A nanobody against an alphaproteobacterial head decoration protein

The surface this nanobody covers on the head decoration protein of Alphaproteobacteria consists largely of loops and strands. Leucine, phenylalanine and isoleucine side chains lie there among charged and polar ones. Structures and binding effects alike come from computation, and none has been measured.

Target sequence: MGIVFQEGRHAGEFLVSEGNGNIARETGTIKAGVGHLEAGAVLGQITADKTFVPVNPDATDGSQTAKAILFAGVNATTTAQRATLMVRLCEVNAEALVWPSGTTGAEIAAALAQLADHFIIAR

Starting nanobody: QVQLQESGGGLVQAGGSLRLSCAGSGRTLSTYYMAWFRQAPGKEREFVSSISRGGGTTVYRDSVKGRFTIARDNAANAVYLQMNSLKPEDTAVYYCAAINIRGFNVYWGQGTQVTVSS

Structure prediction before any mutation:
């Protein structure tokens, strides 16, 4: 029995609303090695390979900019994972979002503003 | 309630240009985020471009960056999509959308056909 079940957030529990017409979600690739990510994790995209990782305000590879929110939990510890991402036209519960450890309030506010540029509105 | 009317579509040869217009009525567009989507036959509607209420932030689908430009003219109550270097894969019905972030309602126009021949 090699699988450990972790308590996690339910898929999409952070969503308040999304635009009609199946226009808010896309499939993206979570980079191998980022570990277990939960629904509501705020993600940046690495410019060079287009993979998504937890947003990292200290980065310079593109992942410093918040661009998506993970819809359902994934385990990308050893292999990259295809995942459903919220990328536009949705309203989310800010308190239900998941941030890397040590993310400051100022960094959260900046990331929420970045998400708003894609019509992802936190309340 | 806001109503949207697209225009400017048509048939154009590859490499050519078209300018789409989206005229708003019933309500001023200045309070809405505006976007263009497109839908080719047998495919799902896909995002093309968006522009913030003040016009300061624009977003583009990767495949159209550098070729398409979204702009808004709030005094004219209109949004535009300038499409340059058109390719056959840009063939689709193009829809204008007005997005109200309170309650997250999306208002759609009727669409305008763009056909790019090789």
């Amino acid at each position: 029995m090699g699988i450990v079940f972790q308590e996690g957030r339910h898929a999409g529990e952070f969503l308040v609303s999304e635009g009609n017409g199946n226009i808010a979600r896309e499939t993206g690739t979570i980079k191998a090695g980022v570990g277990h990510l939960e629904a509501g994790a705020v993600l940046g995209q690495i410019t060079a390979d287009k993979t998504f990782v937890p947003v990292n305000p200290d980065a310079t590879d593109g992942s410093q900019t918040a661009k998506a929110i993970l819809f359902a939990g994934v385990n990308a510890t050893t292999t990259a994972q295809r995942a459903t991402l919220m990328v536009r036209l949705c309203e989310v519960n800010a308190e239900a979002l998941v941030w890397p450890s040590g993310t400051t309030g100022a960094e959260i506010a900046a990331a929420l503003a970045q998400l708003a540029d894609h019509f992802i509105i936190a309340r | 309630q806001v109503q949207l009317q697209e225009s400017g579509g048509g048939l154009v040869q590859a490499g050519g240009s078209l300018r789409l217009s989206c005229a708003g009525s019933g309500r001023t567009l200045s309070t809405y985020y505006m976007a263009w989507f497109r839908q080719a036959p047998g495919k799902e509607r896909e995002f093309v471009s968006s522009i913030s209420r003040g016009g300061g932030t624009t977003v583009y689908r990767d495949s159209v960056k550098g070729r398409f430009t979204i702009a808004r003219d709030n005094a004219a109550n209109a949004v535009y999509l300038q499409m340059n270097s058109l390719k056959p894969e840009d063939t689709a019905v193009y829809y204008c959308a007005a997005i109200n972030i309170r309650g997250f309602n999306v208002y759609w126009g009727q669409g305008t056909q763009v056909t790019v021949s090789s």

Numbering is sequential along each chain and follows no antibody scheme. At the outset, nanobody residues from all three complementarity-determining regions (CDRs) meet target Phe119, and CDR3 also reaches target Leu89. From the framework, Phe37 and Trp108 rest on target Ile23, Phe47 lies against target Arg88, and Asp62 forms a salt bridge with target Lys50. Every swap is made in the nanobody, and each mutant is compared with the parent sequence, meaning the best design up to that point.

1. The first mutant has leucine in place of Ser50 in CDR2, with valine in place of Ile99 and lysine in place of Asn100 in CDR3. Ser50 touches target Phe119, Ile99 touches target Leu89 and Phe119, and Asn100 has no steady partner. Predicted binding is improved, and all three swaps enter the parent sequence. Leu50 spans both hydrophobic target residues, Val99 keeps only Leu89, and Lys100 makes no lasting contact. Nanobody Thr57 and Val59 also reach target Phe119. Fuller coverage of this patch may explain the gain, though the swaps are not separated here.

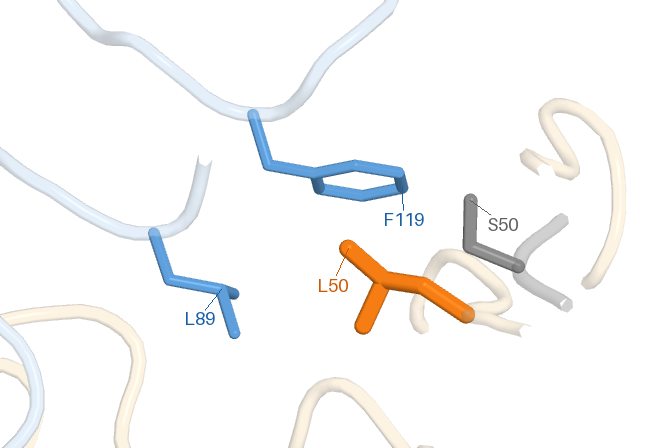
Leucine (orange) in place of Ser50 (gray), with target Leu89 and Phe119 in blue. Only one of the repeated predictions is pictured each time, with dashes for its possible hydrogen bonds; the text follows the consensus of the predictions, so the two can differ.

2. Glutamate is put in place of Phe104, a CDR3 residue lying against target Glu18, Gly19, Leu89, Cys90 and Glu91. The mutant underperforms in silico. The nanobody shifts, and Glu104 trades that packing for a backbone hydrogen bond to target Asn20. A carboxylate probably suits neither the nonpolar surface nor the two nearby target glutamates.

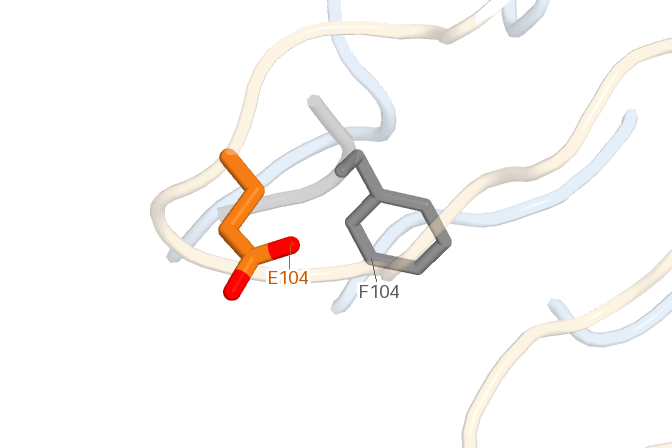
Glutamate in place of Phe104, with the previous nanobody superimposed on the new pose.

3. This mutant carries serine in place of Ile101, which by now has no steady target contact from its position in CDR3. It is a better predicted binder and becomes the parent sequence. Ser101 only grazes target Glu91 and Arg123, but nanobody Gly103 gains a backbone hydrogen bond to Glu91. A small polar residue may let the loop settle more comfortably beside these charges.

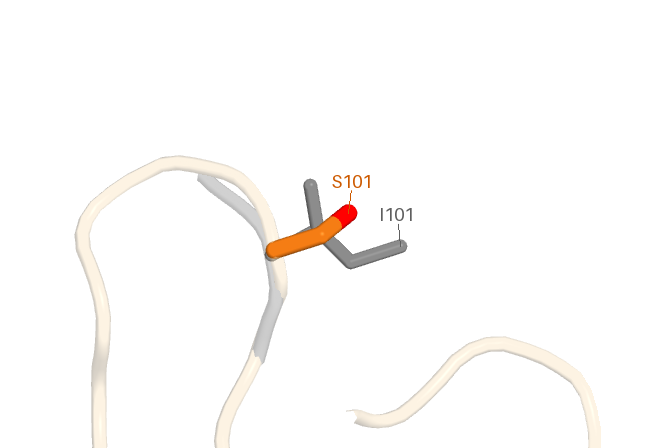
Serine in place of nanobody Ile101.

4. Serine returns in place of Leu50, which bridges target Leu89 and Phe119. The predicted effect is negative, so leucine stays. Ser50 reaches only Phe119, and nanobody Thr57 loses its own contact with that ring. This single reversal suggests that leucine's nonpolar bulk contributes in its own right.

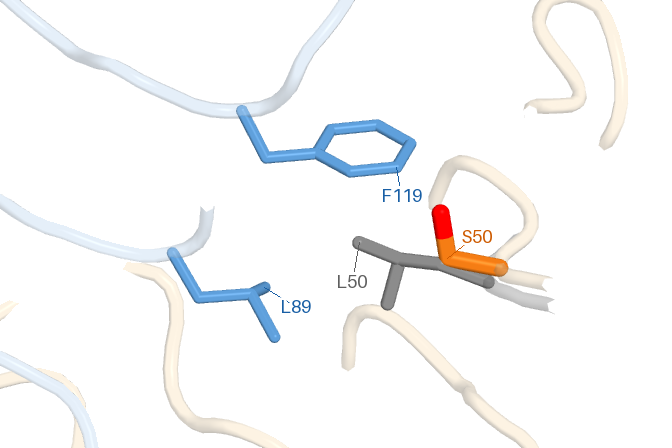
Serine in place of Leu50, beside target Leu89 and Phe119.

5. Two CDR1 swaps come together: aspartate in place of Thr31, which has no steady partner, and tryptophan in place of Tyr33, which rests on target Phe119. Predicted binding is essentially unchanged, and the parent sequence stands. Asp31 stays free, while Trp33 extends over target Leu89, Phe119 and Ile121. Hydrogen bonds from nanobody Arg45 and Gly103 to the target disappear, perhaps offsetting the wider packing.

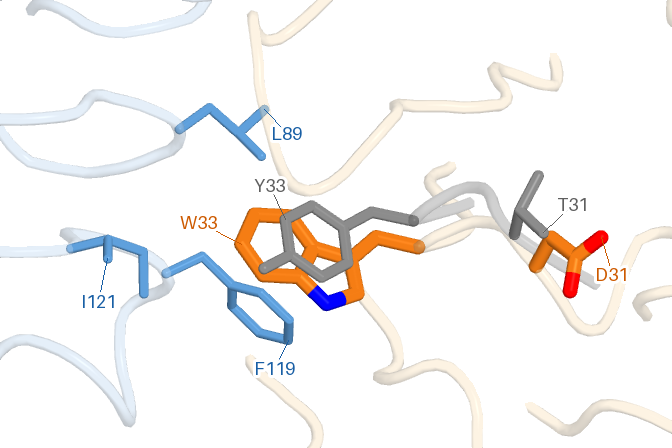
Tryptophan in place of Tyr33 and aspartate in place of Thr31, with target Leu89, Phe119 and Ile121.

6. Leucine goes in place of Val106, a CDR3 residue that fits against target Gly19, Asn20 and Ile23 and makes a backbone hydrogen bond to Asn20. This mutant is expected to be a weaker binder. Leu106 still meets Gly19 and Ile23 but loses Asn20, hydrogen bond included. The longer side chain may hold the two backbones apart.

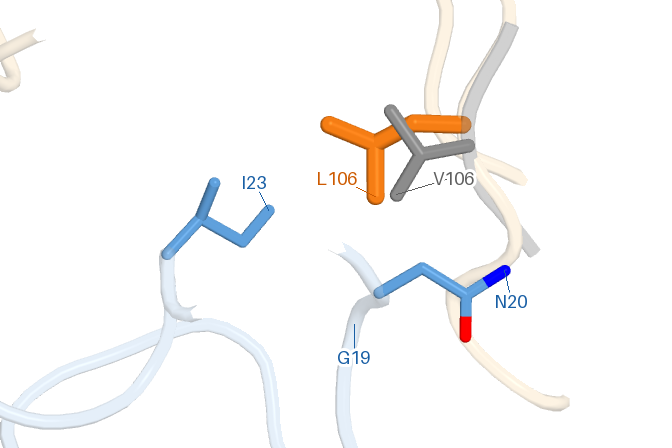
Leucine in place of Val106, near target Gly19, Asn20 and Ile23.

7. CDR2 receives serine in place of Leu50, glutamate in place of Arg53 and serine in place of Gly55. Of the old residues, only Leu50 steadily touches the target, at Leu89 and Phe119. Predicted binding is greatly reduced. Neither new serine engages the target, Glu53 just brushes Phe119, and nanobody Ser52 and Thr57 let go of that ring. The drop exceeds that for Ser50 alone, suggesting a further cost from one or both companion swaps.

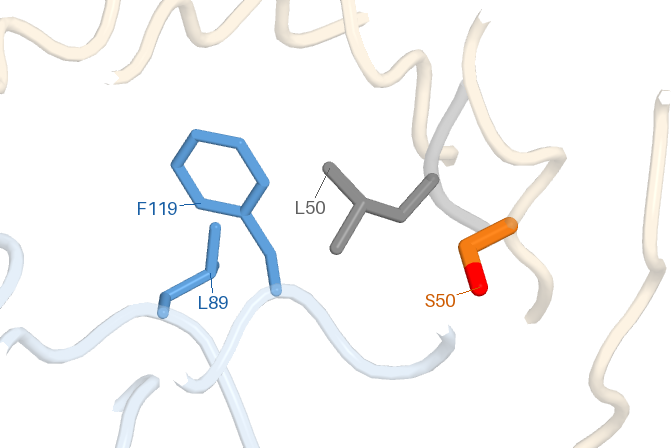
Serine in place of Leu50, shown with target Leu89 and Phe119.

8. Tryptophan in place of Tyr33, a neighbor of target Phe119, now appears alone. The mutant performs on a par with the parent sequence in silico and is not kept. Again the larger ring adds target Leu89 and Ile121, and again nanobody Gly103 loses its hydrogen bond to target Glu91. Extra contact in one loop can apparently be paid for in another.

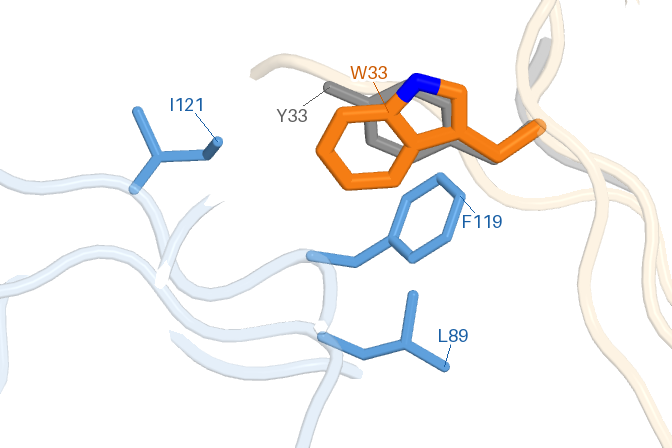
Tryptophan in place of Tyr33, among target Leu89, Phe119 and Ile121.

9. Serine stands in place of Arg102, whose positive charge in CDR3 sits close to that of target Arg123. The predicted effect is about neutral, and arginine remains. Ser102 has no steady contact, and the hydrogen bond between nanobody Gly103 and target Glu91 is lost. Any relief of repulsion may be canceled by that loss.

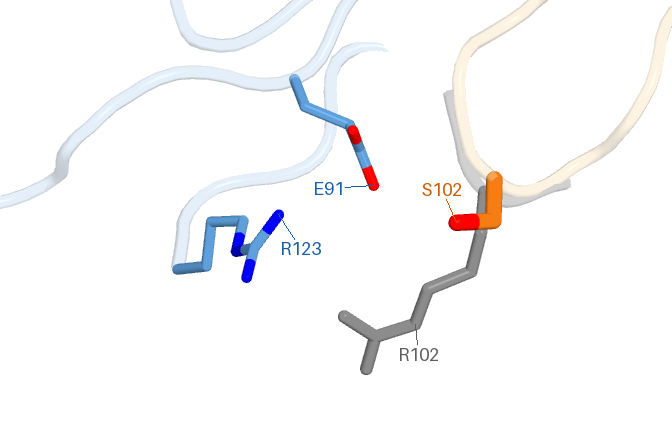
Serine in place of Arg102, with target Glu91 and Arg123.

10. This mutant combines aspartate in place of Thr31, serine in place of Leu50 and tyrosine in place of Gly103. Thr31 has no steady partner, Leu50 covers target Leu89 and Phe119, and Gly103 makes the backbone hydrogen bond to target Glu91. The result is a far poorer predicted binder. None of the new residues holds a target contact. Losing the CDR2 packing and the CDR3 hydrogen bond together is a plausible cause, although their shares cannot be assigned.

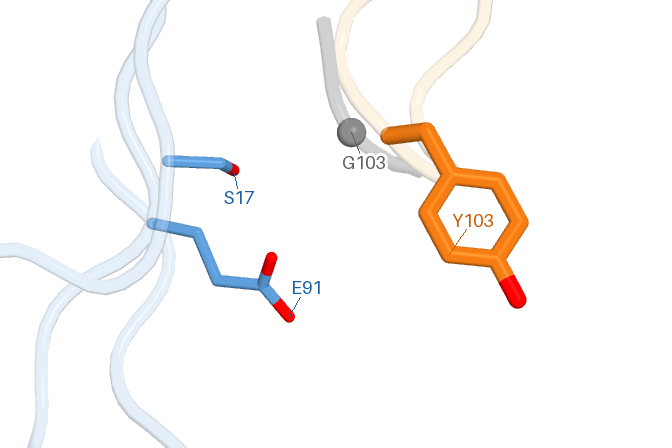
Tyrosine in place of Gly103, with target Ser17 and Glu91.

11. Proline is introduced in place of Arg102, the like-charged neighbor of target Arg123. In silico, the mutant underperforms by a wide margin. Pro102 lies against target Leu89, Cys90 and Glu91, but nanobody Gly103 loses its hydrogen bond, and CDR2 gives up contacts with target Asp117 and Phe119. Since serine here loses the same bond without penalty, proline's constraint on the backbone is the likelier cause.

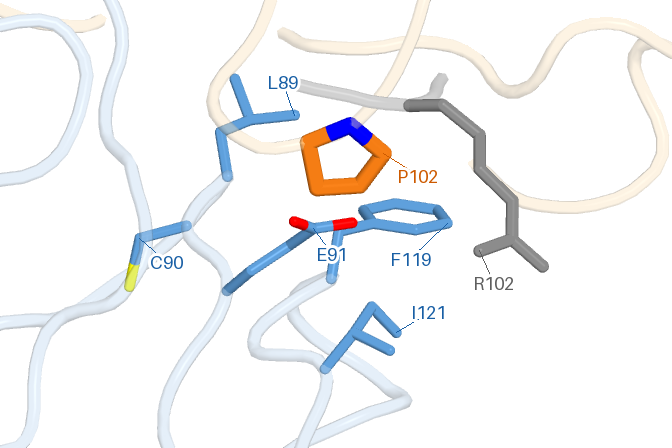
Proline in place of Arg102, with the previous nanobody overlaid on the new pose near target Leu89, Cys90, Glu91, Phe119 and Ile121.

12. Valine in place of Thr57 is paired with leucine in place of Phe104. In CDR2, Thr57 touches target Asp117 and Phe119, while in CDR3, Phe104 covers target Glu18, Leu89, Cys90 and Glu91. The mutant outperforms the parent sequence in silico, and both swaps are carried forward. Each new residue keeps the same partners, so the contacts do not explain the gain. A less polar residue beside target Phe119, or an easier fit for Leu104, could contribute.

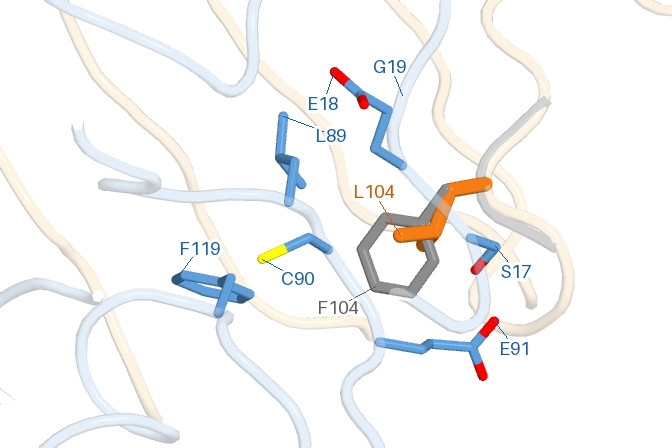
Leucine in place of Phe104, with target residues including Glu18, Leu89, Cys90 and Glu91.

13. Arginine appears in place of Gly103, the CDR3 residue with a backbone hydrogen bond to target Glu91. The predicted effect is strongly negative. Arg103 only skims target Ser17 and Glu91, losing the hydrogen bond and forming no salt bridge despite its complementary charge. Together with the tyrosine-bearing mutant, this suggests that the loop needs glycine's small size or conformational freedom.

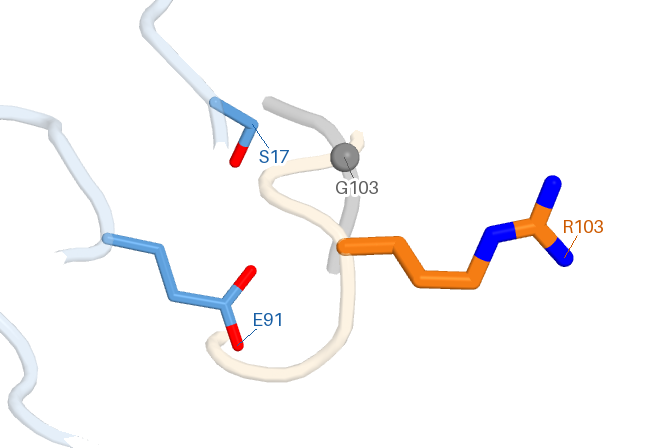
Arginine in place of Gly103, beside target Ser17 and Glu91.

14. Serine in place of Gly55 is the only swap here, at a CDR2 position without a steady target contact. The mutant is expected to be a much weaker binder. Ser55 makes no contact either, while nanobody Val59 gains target His118 and nanobody Arg102 stops packing against target Arg123. These changes hardly account for so large an effect. Glycine may permit a loop shape that serine disfavors.

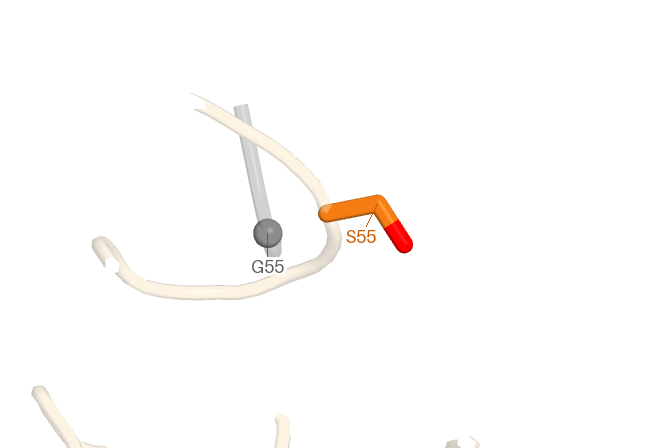
Serine in place of nanobody Gly55.

15. Tryptophan in place of Tyr33 is combined with glutamate in place of Arg53. Tyr33 leans on target Phe119, whereas Arg53 has no steady partner. Predicted binding is sharply reduced. Trp33 touches target Asp117 and Phe119, and Glu53 remains unengaged. Nanobody Leu50, Ser52 and Val57 all leave Phe119, although Val99 and Leu104 reach it. Tryptophan is neutral in an earlier parent sequence, so suspicion falls on Glu53 or on the combination.

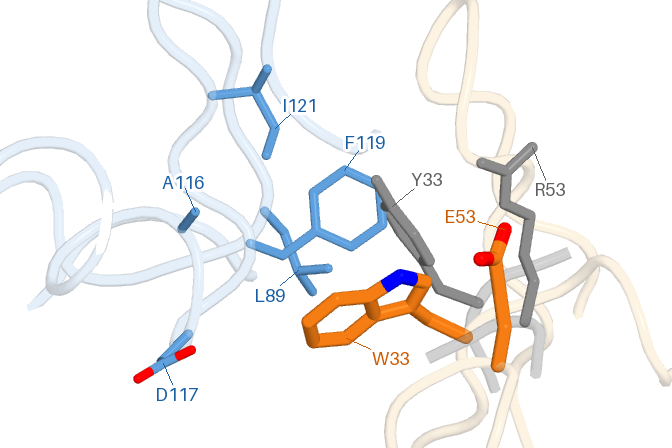
Tryptophan in place of Tyr33 and glutamate in place of Arg53, with target Leu89, Ala116, Asp117, Phe119 and Ile121.

The best design overall is mutant 12, which differs from the start in carrying Leu50, Val57, Val99, Lys100, Ser101 and Leu104. It is a far better predicted binder than the starting nanobody, and its interface is modeled with confidence.

Final nanobody: QVQLQESGGGLVQAGGSLRLSCAGSGRTLSTYYMAWFRQAPGKEREFVSLISRGGGVTVYRDSVKGRFTIARDNAANAVYLQMNSLKPEDTAVYYCAAVKSRGLNVYWGQGTQVTVSS

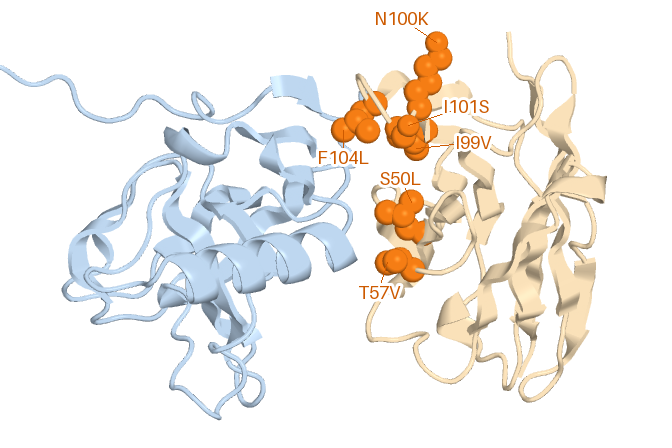
The final complex, with the target pale blue, the nanobody pale orange and side chains that differ from the start as orange spheres.

The predictions favor a binder that covers target Leu89 and Phe119 with nonpolar side chains. Nanobody Leu50 bridges the two, supported by an aromatic residue at 33 and valines at 57, 59 and 99. Position 104 suits a hydrophobic side chain such as leucine. Nanobody Gly103 and Val106 preserve backbone hydrogen bonds to target Glu91 and Asn20, while the framework holds target Ile23, Arg88 and Lys50. Residues with little direct contact matter too: the models prefer serine to isoleucine at nanobody position 101 and glycine to serine at 55.

The predictions disfavor serine at nanobody position 50, proline at 102, a bulky residue at 103, glutamate at 104, leucine at 106 and, less certainly, glutamate at 53. On this surface they reward nonpolar packing of moderate size that leaves the loop shapes and backbone hydrogen bonds intact.